The binder, a nanobody, covered a mostly helical surface of an XRE-family helix-turn-helix domain from a Lactobacillales DNA-binding transcriptional regulator. That surface offered a hydrophobic patch flanked by acidic side chains. All structures and outcomes here were computed, so they are forecasts of binding rather than measurements.

Target sequence: MKNKVRGYRTMGGYNQKQLADILEITPQSLSAKENGRRSFNDFEKVLLLDLFKEIEPELTIDKLFFDQEVSKS

Starting nanobody, numbered sequentially along the chain rather than by an antibody scheme: DVQLVESGGGLVQPGGSLRLSCAYSGSGFRILVMDWYRQAPGKERELVAGIILARISDADSTNYADSVKGRFTISRDSAKNTVYLQMNSLKPEDTAVYYCNAKALRSPILYRYWGQGTQVTVSS

Folding the sequences together gives this model.
């Protein structure tokens, strides 16, 4: 499932190592989750949503973790 | 810096209850997560419970070690800058020093702070 975590991480000024430390996972695991190869768990989703609401206060779980893009690509 | 002060430990009989408190303070940091850990003599420190201190949402997310699920509840009072661990149905196996831990963000770096610990003894 595609998500927007990499985009919001970059806007927030975090590299993968820093965000992985916040989530208490390895940078390799974060990369897999950002690329959609592995899922974020519920605790991680809530933490990321709360963190990224600093950038976009109206951010929702659906917007952050579900693919809403047009499927023409 | 973040300062953490635990209280509420003590001696209690099996089946009893205690509530631990962790008062937190500090400037220049956003505390993202507060955890309770415990360490019994001769054992490694282990996670007991954690809570996300959500700023913009009413719903905090919590997690628990399997050994305490249904007996322990982590909660917070934002007005008092305090996190609580309500411990019910206590067993001798819960005997340990309990430490609170703060994961505090000074963006983009996360820092970790520990309290001094409070002793909980469950004994008849």

At the outset, the binder's L32 and V33 in CDR1, I52 in CDR2, and framework S61 and N63 covered the target's F43, V46 and L47. Binder R30 and R55 met target D50 and E54, while CDR3 lay across target Y14, Q18, D21, I22 and E24. Each step swapped binder residues in the current lead, the best design up to that point, and was compared with it.

The first step made the swaps V33->I, I56->A and R112->K, and computed binding went down sharply. I33 still lay against target L47, but A56 lost the contact with target K53, and K112 gave up arginine's salt bridge and backbone hydrogen bond to target D21. The pose shifted and the framework left target F43 and V46, so no single swap could be blamed.

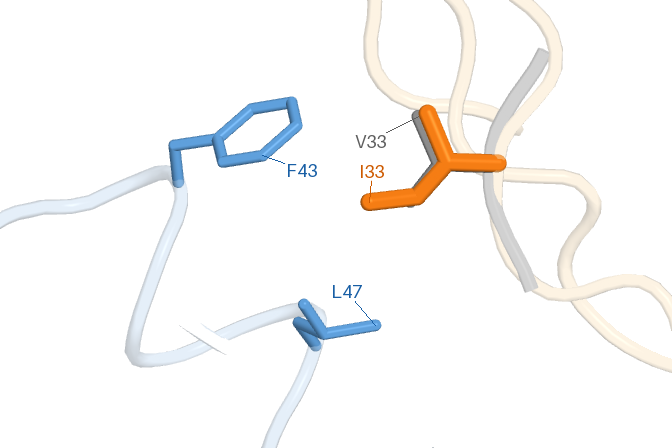
V33->I beside target F43 and L47, with the old side chain gray, the new one orange and target residues blue. Dashes in these pictures mark polar contacts in a single prediction; the text goes by what most predictions agree on, which may be fewer bonds.

With I56->F in CDR2 and P108->R in CDR3, the design ranked better and became the current lead. F56 spread over target D50, K53 and E54, and its backbone hydrogen-bonded to D50. Where proline had rested on target Y14 and Q18, R108 lay along G13 and Y14 and hydrogen-bonded to the backbone of G12 and G13. Either longer reach may have helped, despite the loss of binder R55's salt bridge to target E54.

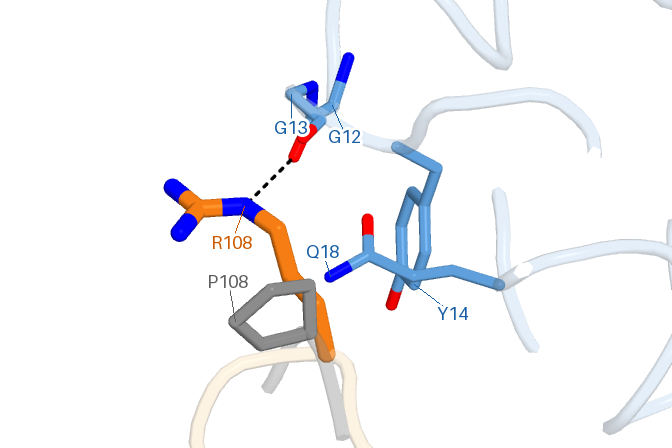
P108->R with target G12, G13, Y14 and Q18.

L53->V with R112->Y scored below the current lead. Binder position 53 only grazed target D50 in either form. R112 had been forming salt bridges with target D21 and E24, whereas the uncharged tyrosine offered just a hydrogen bond to E24, a plausible source of the decline.

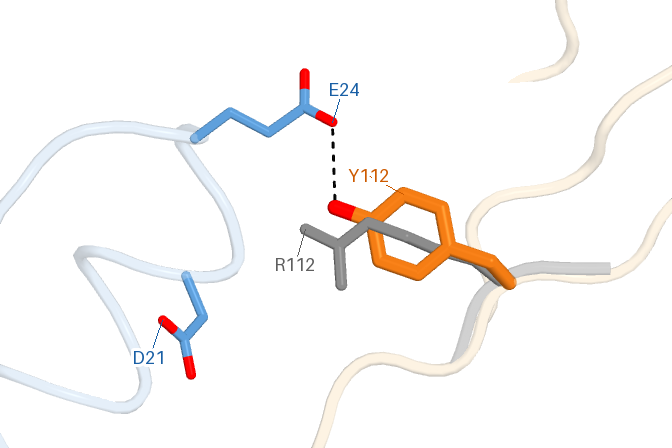
R112->Y with target D21 and E24.

Combining R30->M, S57->R and R112->H ranked far worse. R57 gained a salt bridge to target D50 and contact with V46. However, M30 lost the salt bridges to target D50 and E54, and H112 those to D21 and E24. Removing positive charge at both acidic flanks probably outweighed the gain.

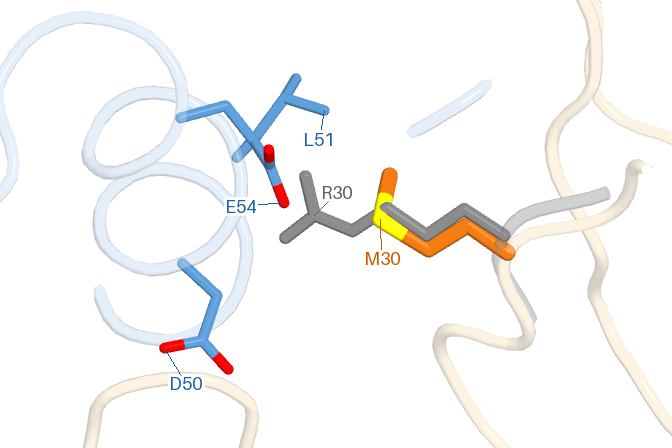
R30->M with target D50, L51 and E54.

The single CDR1 swap V33->W sent computed binding up and was carried forward. Valine had touched target F43 and L47; tryptophan kept both and extended to E24. Its broad ring presumably covered the hydrophobic patch more fully, even though binder N63 lost its contact with F43.

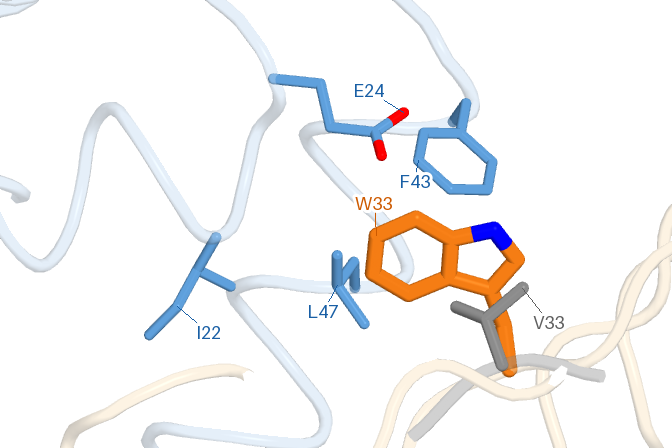
V33->W with target I22, E24, F43 and L47.

I109->V left the ranking about level, and the current lead stayed. This CDR3 isoleucine had only brushed target Q18, so there seemed little to lose when valine made no lasting contact.

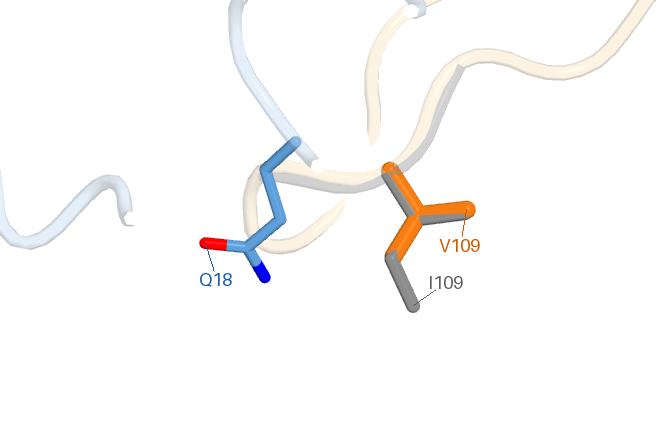
I109->V with target Q18.

After L32->V in CDR1, computed binding went down. Valine still reached target L47, but nearby binder R30 lost its hydrogen bond to the backbone of target D50. The shorter, beta-branched side chain may have seated the loop less well, despite new contacts from binder W33 and K103.

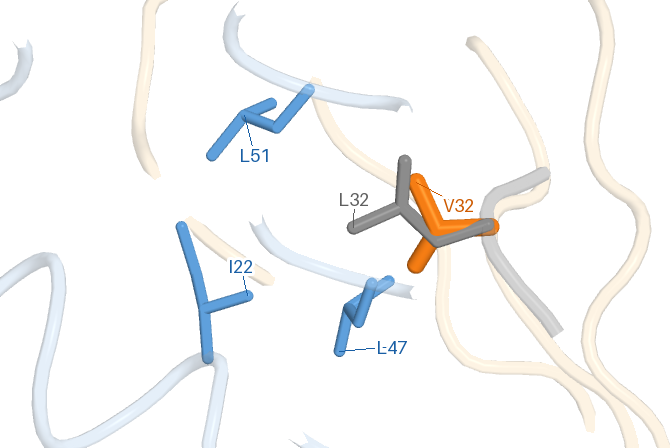
L32->V with target I22, L47 and L51.

A step joining I52->T, S57->N and L110->I ranked worse. T52 kept isoleucine's contacts with target F43, V46 and L47 but brought a hydroxyl into a nonpolar site, a possible cost. N57 lost serine's faint contact with target D50, and binder F56 also came away from D50. I110 added target D21 to its contact with I22, evidently without compensating.

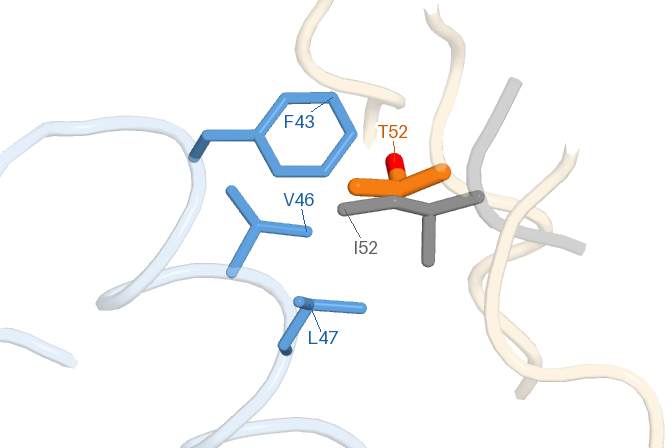
I52->T with target F43, V46 and L47.

R112->W, made alone, scored below the current lead. Tryptophan hardly reached target E24 and formed none of arginine's bonds to D21 and E24. This isolated swap suggested that the acidic edge preferred positive charge to aromatic bulk.

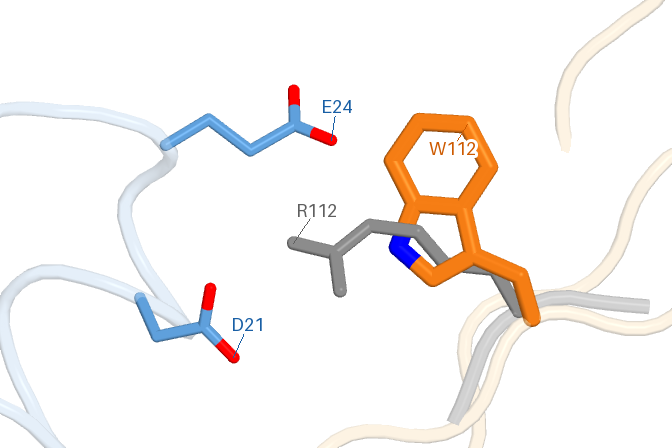
R112->W with target D21 and E24.

Computed binding went up with L53->I, A54->P and L110->G, and this design became the current lead. Binder positions 53 and 54 remained marginal to target D50, and G110 gave up leucine's contact with target I22. The gains lay elsewhere: binder S57 hydrogen-bonded to target D50, and binder R30 reached target L51, although R112 let go of target D21. Proline may have stiffened CDR2 and glycine let CDR3 settle differently, but their contributions were not separated.

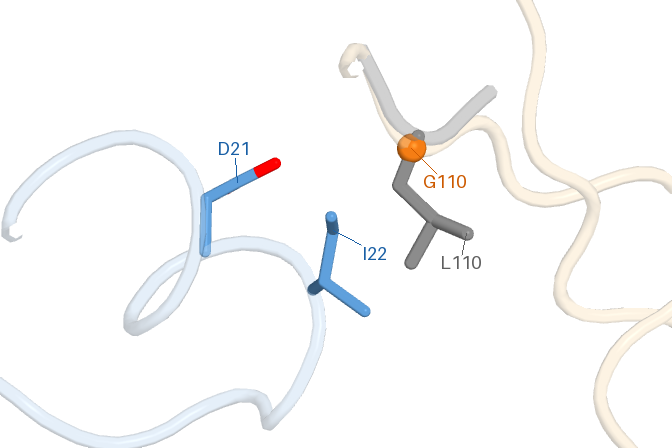
L110->G with target D21 and I22.

The swap W33->I ranked worse. Isoleucine held target F43 and L47 but fell short of E24. Binder K103 lost its contacts with target D21 and I22, while R112 regained D21. As with valine, a smaller aliphatic side chain appeared to fill this site less well than tryptophan.

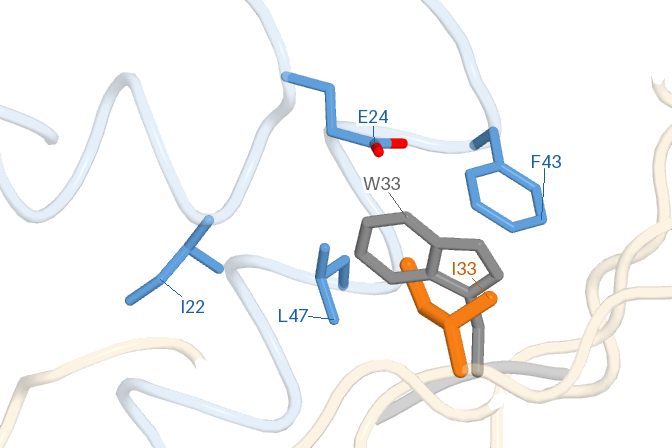
W33->I with target I22, E24, F43 and L47.

L105->I in CDR3 made no clear difference to computed binding and was not kept. Both isomers rested against target I22, which apparently accepted either branching pattern.

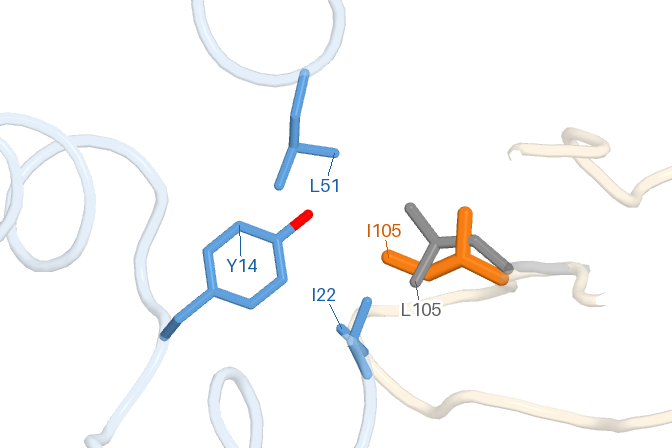
L105->I with target Y14, I22 and L51.

Together, R108->G and G110->L scored below the current lead. Glycine lost arginine's hydrogen bonds to target G12 and G13 and its cover of Y14. L110 recovered target I22, but binder K103 lost contacts with target D21, I22 and E24. Either the uncovered target loop or competition between leucine and lysine could have been responsible.

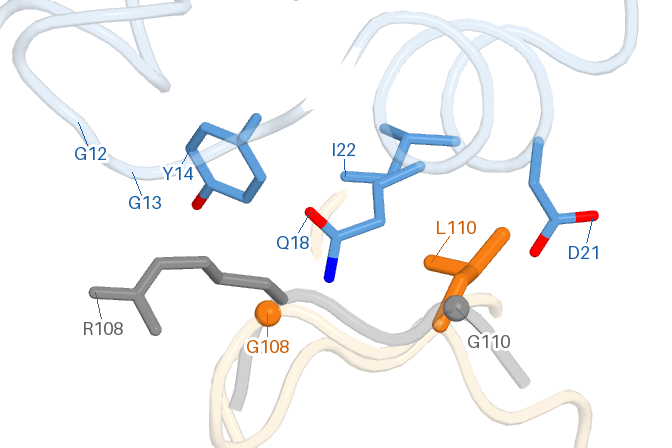
R108->G and G110->L with target G12, G13, Y14, Q18, D21 and I22.

The swaps R30->Y, G50->Y and I52->W drove computed binding far down. Y30 kept none of arginine's contacts with target D50, L51 and E54. Binder Y50 now reached target F43, and W52 added D50 to isoleucine's hydrophobic contacts, but framework S61 and N63 came off the patch. Crowding by the new rings may have compounded the lost charge.

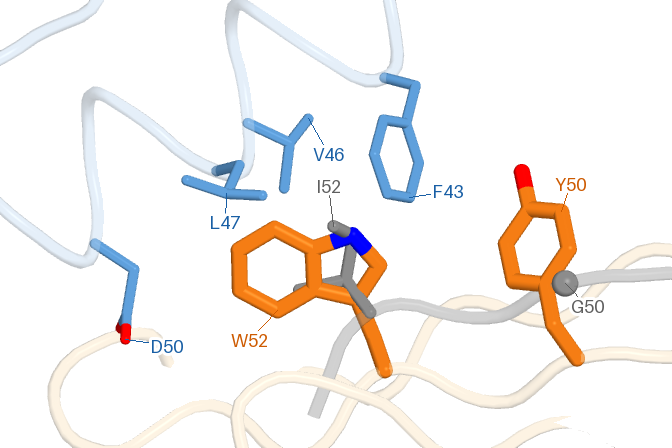
Binder I52->W and G50->Y with target F43, V46, L47 and D50.

W33->I, P54->S and G110->L also ranked far worse. I33 again missed target E24, and L110 returned to target I22. S54 gained a hydrogen bond to target D50, but binder S57 lost its bonds there and R30 left target L51. The drop exceeded that of W33->I alone, suggesting a further cost at binder position 54, 110 or both.

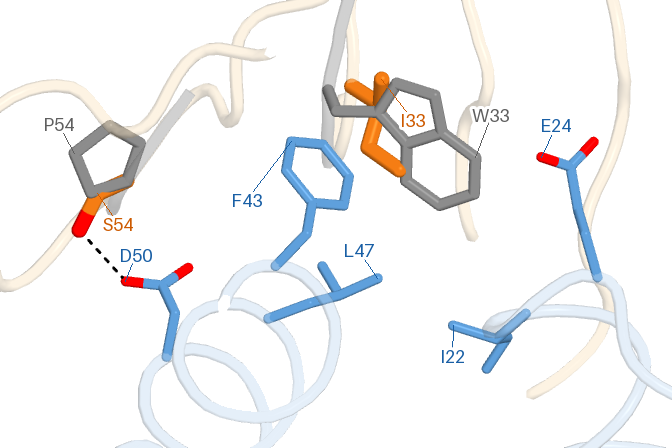
W33->I and P54->S with target I22, E24, F43, L47 and D50.

With K103->M, L105->F and G110->S, all in CDR3, the design scored far below the current lead. K103 had formed a salt bridge with target E24 and a hydrogen bond to the backbone of D21, and both it and L105 had touched target I22. Methionine could supply neither polar bond, but the variant could not be placed reliably on the target, leaving the cause uncertain.

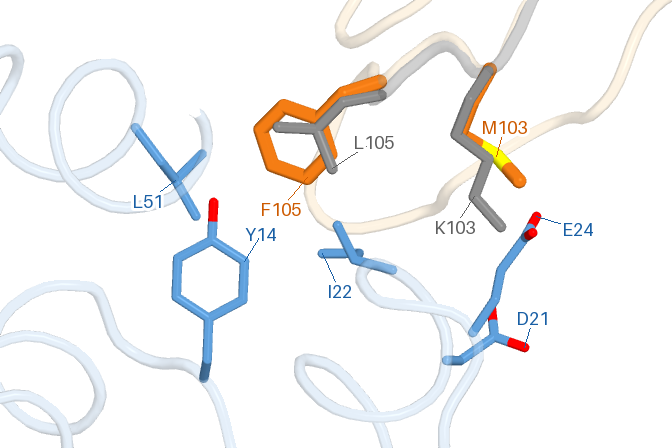
K103->M and L105->F, laid onto the earlier design's pose, with target Y14, D21, I22, E24 and L51.

Computed binding fell steeply after I52->A and I53->P, and again the model found no dependable placement. Alanine removed most of the side chain that had covered target F43, V46 and L47. Binder I53 had only skimmed target D50, but a proline there, next to binder P54, might have distorted CDR2.

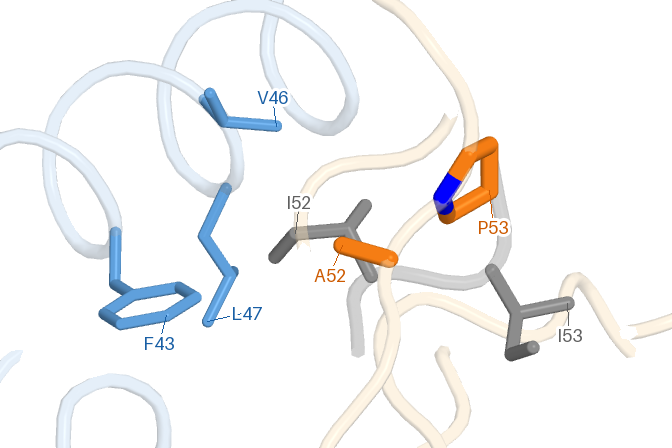
I52->A and I53->P with target F43, V46 and L47.

F56->Y with R108->L ranked about even with the current lead, which was retained. Y56 reproduced phenylalanine's contacts with target D50, K53 and E54. L108 still covered target G13 and Y14 without arginine's hydrogen bonds. Unless the swaps offset each other, covering that loop mattered more than bonding to it.

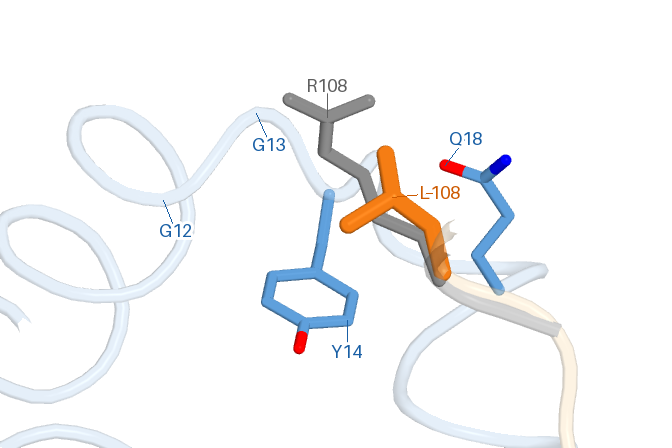
R108->L with target G12, G13, Y14 and Q18.

I52->V left computed binding essentially unchanged and was not adopted. Valine maintained the contacts with target F43, V46 and L47, although binder L32 slipped off L47. A slightly smaller branched, nonpolar side chain thus seemed sufficient.

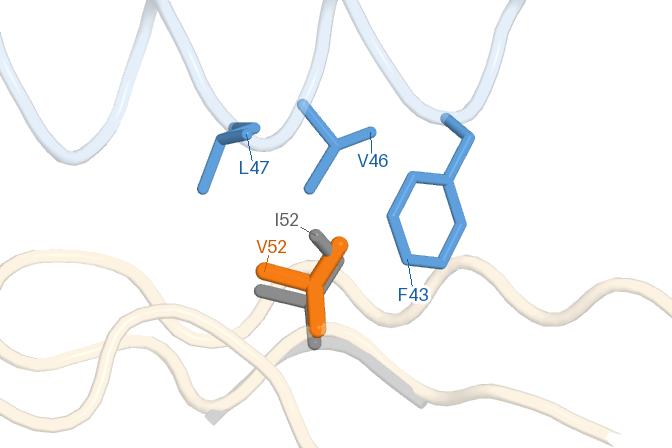
I52->V with target F43, V46 and L47.

The best design overall came from the tenth step and carried V33->W, L53->I, A54->P, I56->F, P108->R and L110->G. It ranked far better than the start, and its interface was predicted with confidence.

Final sequence: DVQLVESGGGLVQPGGSLRLSCAYSGSGFRILWMDWYRQAPGKERELVAGIIIPRFSDADSTNYADSVKGRFTISRDSAKNTVYLQMNSLKPEDTAVYYCNAKALRSRIGYRYWGQGTQVTVSS

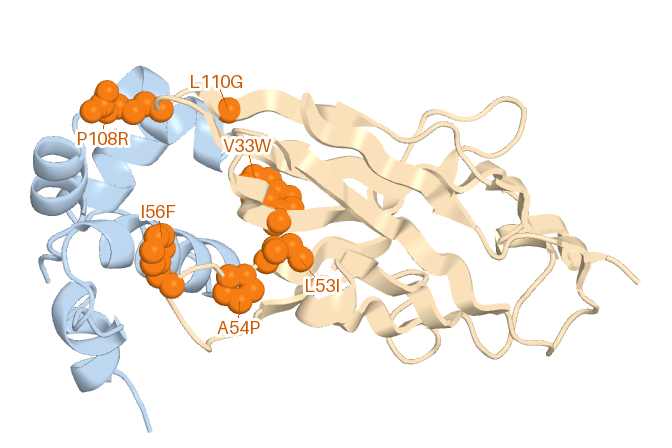
The whole final complex, with the target pale blue, the binder pale orange and the side chains that differ from the start as orange spheres.

The predictions favored covering the target's F43, V46 and L47 with nonpolar binder side chains: tryptophan at 33, leucine rather than valine at 32, and isoleucine or valine at 52. They also favored positive charge on both flanks, with binder R30 facing target D50 and E54, and K103 and R112 facing target E24, although only R112 was tested alone. Higher-ranking designs placed an aromatic ring at binder 56 over target K53 and E54, arginine or leucine at 108 over target G13 and Y14, and leucine or isoleucine at 105 against target I22. Binder I53, P54 and G110 were favored as a group, apparently for their effect on loop shape.

The changes to avoid were shrinking binder 32 or 33 and replacing the basic residues with uncharged ones. On the weaker evidence of combined swaps, the predictions also disfavored a tiny, polar or very bulky side chain at binder 52, and stripping away the side chain at 56 or 108.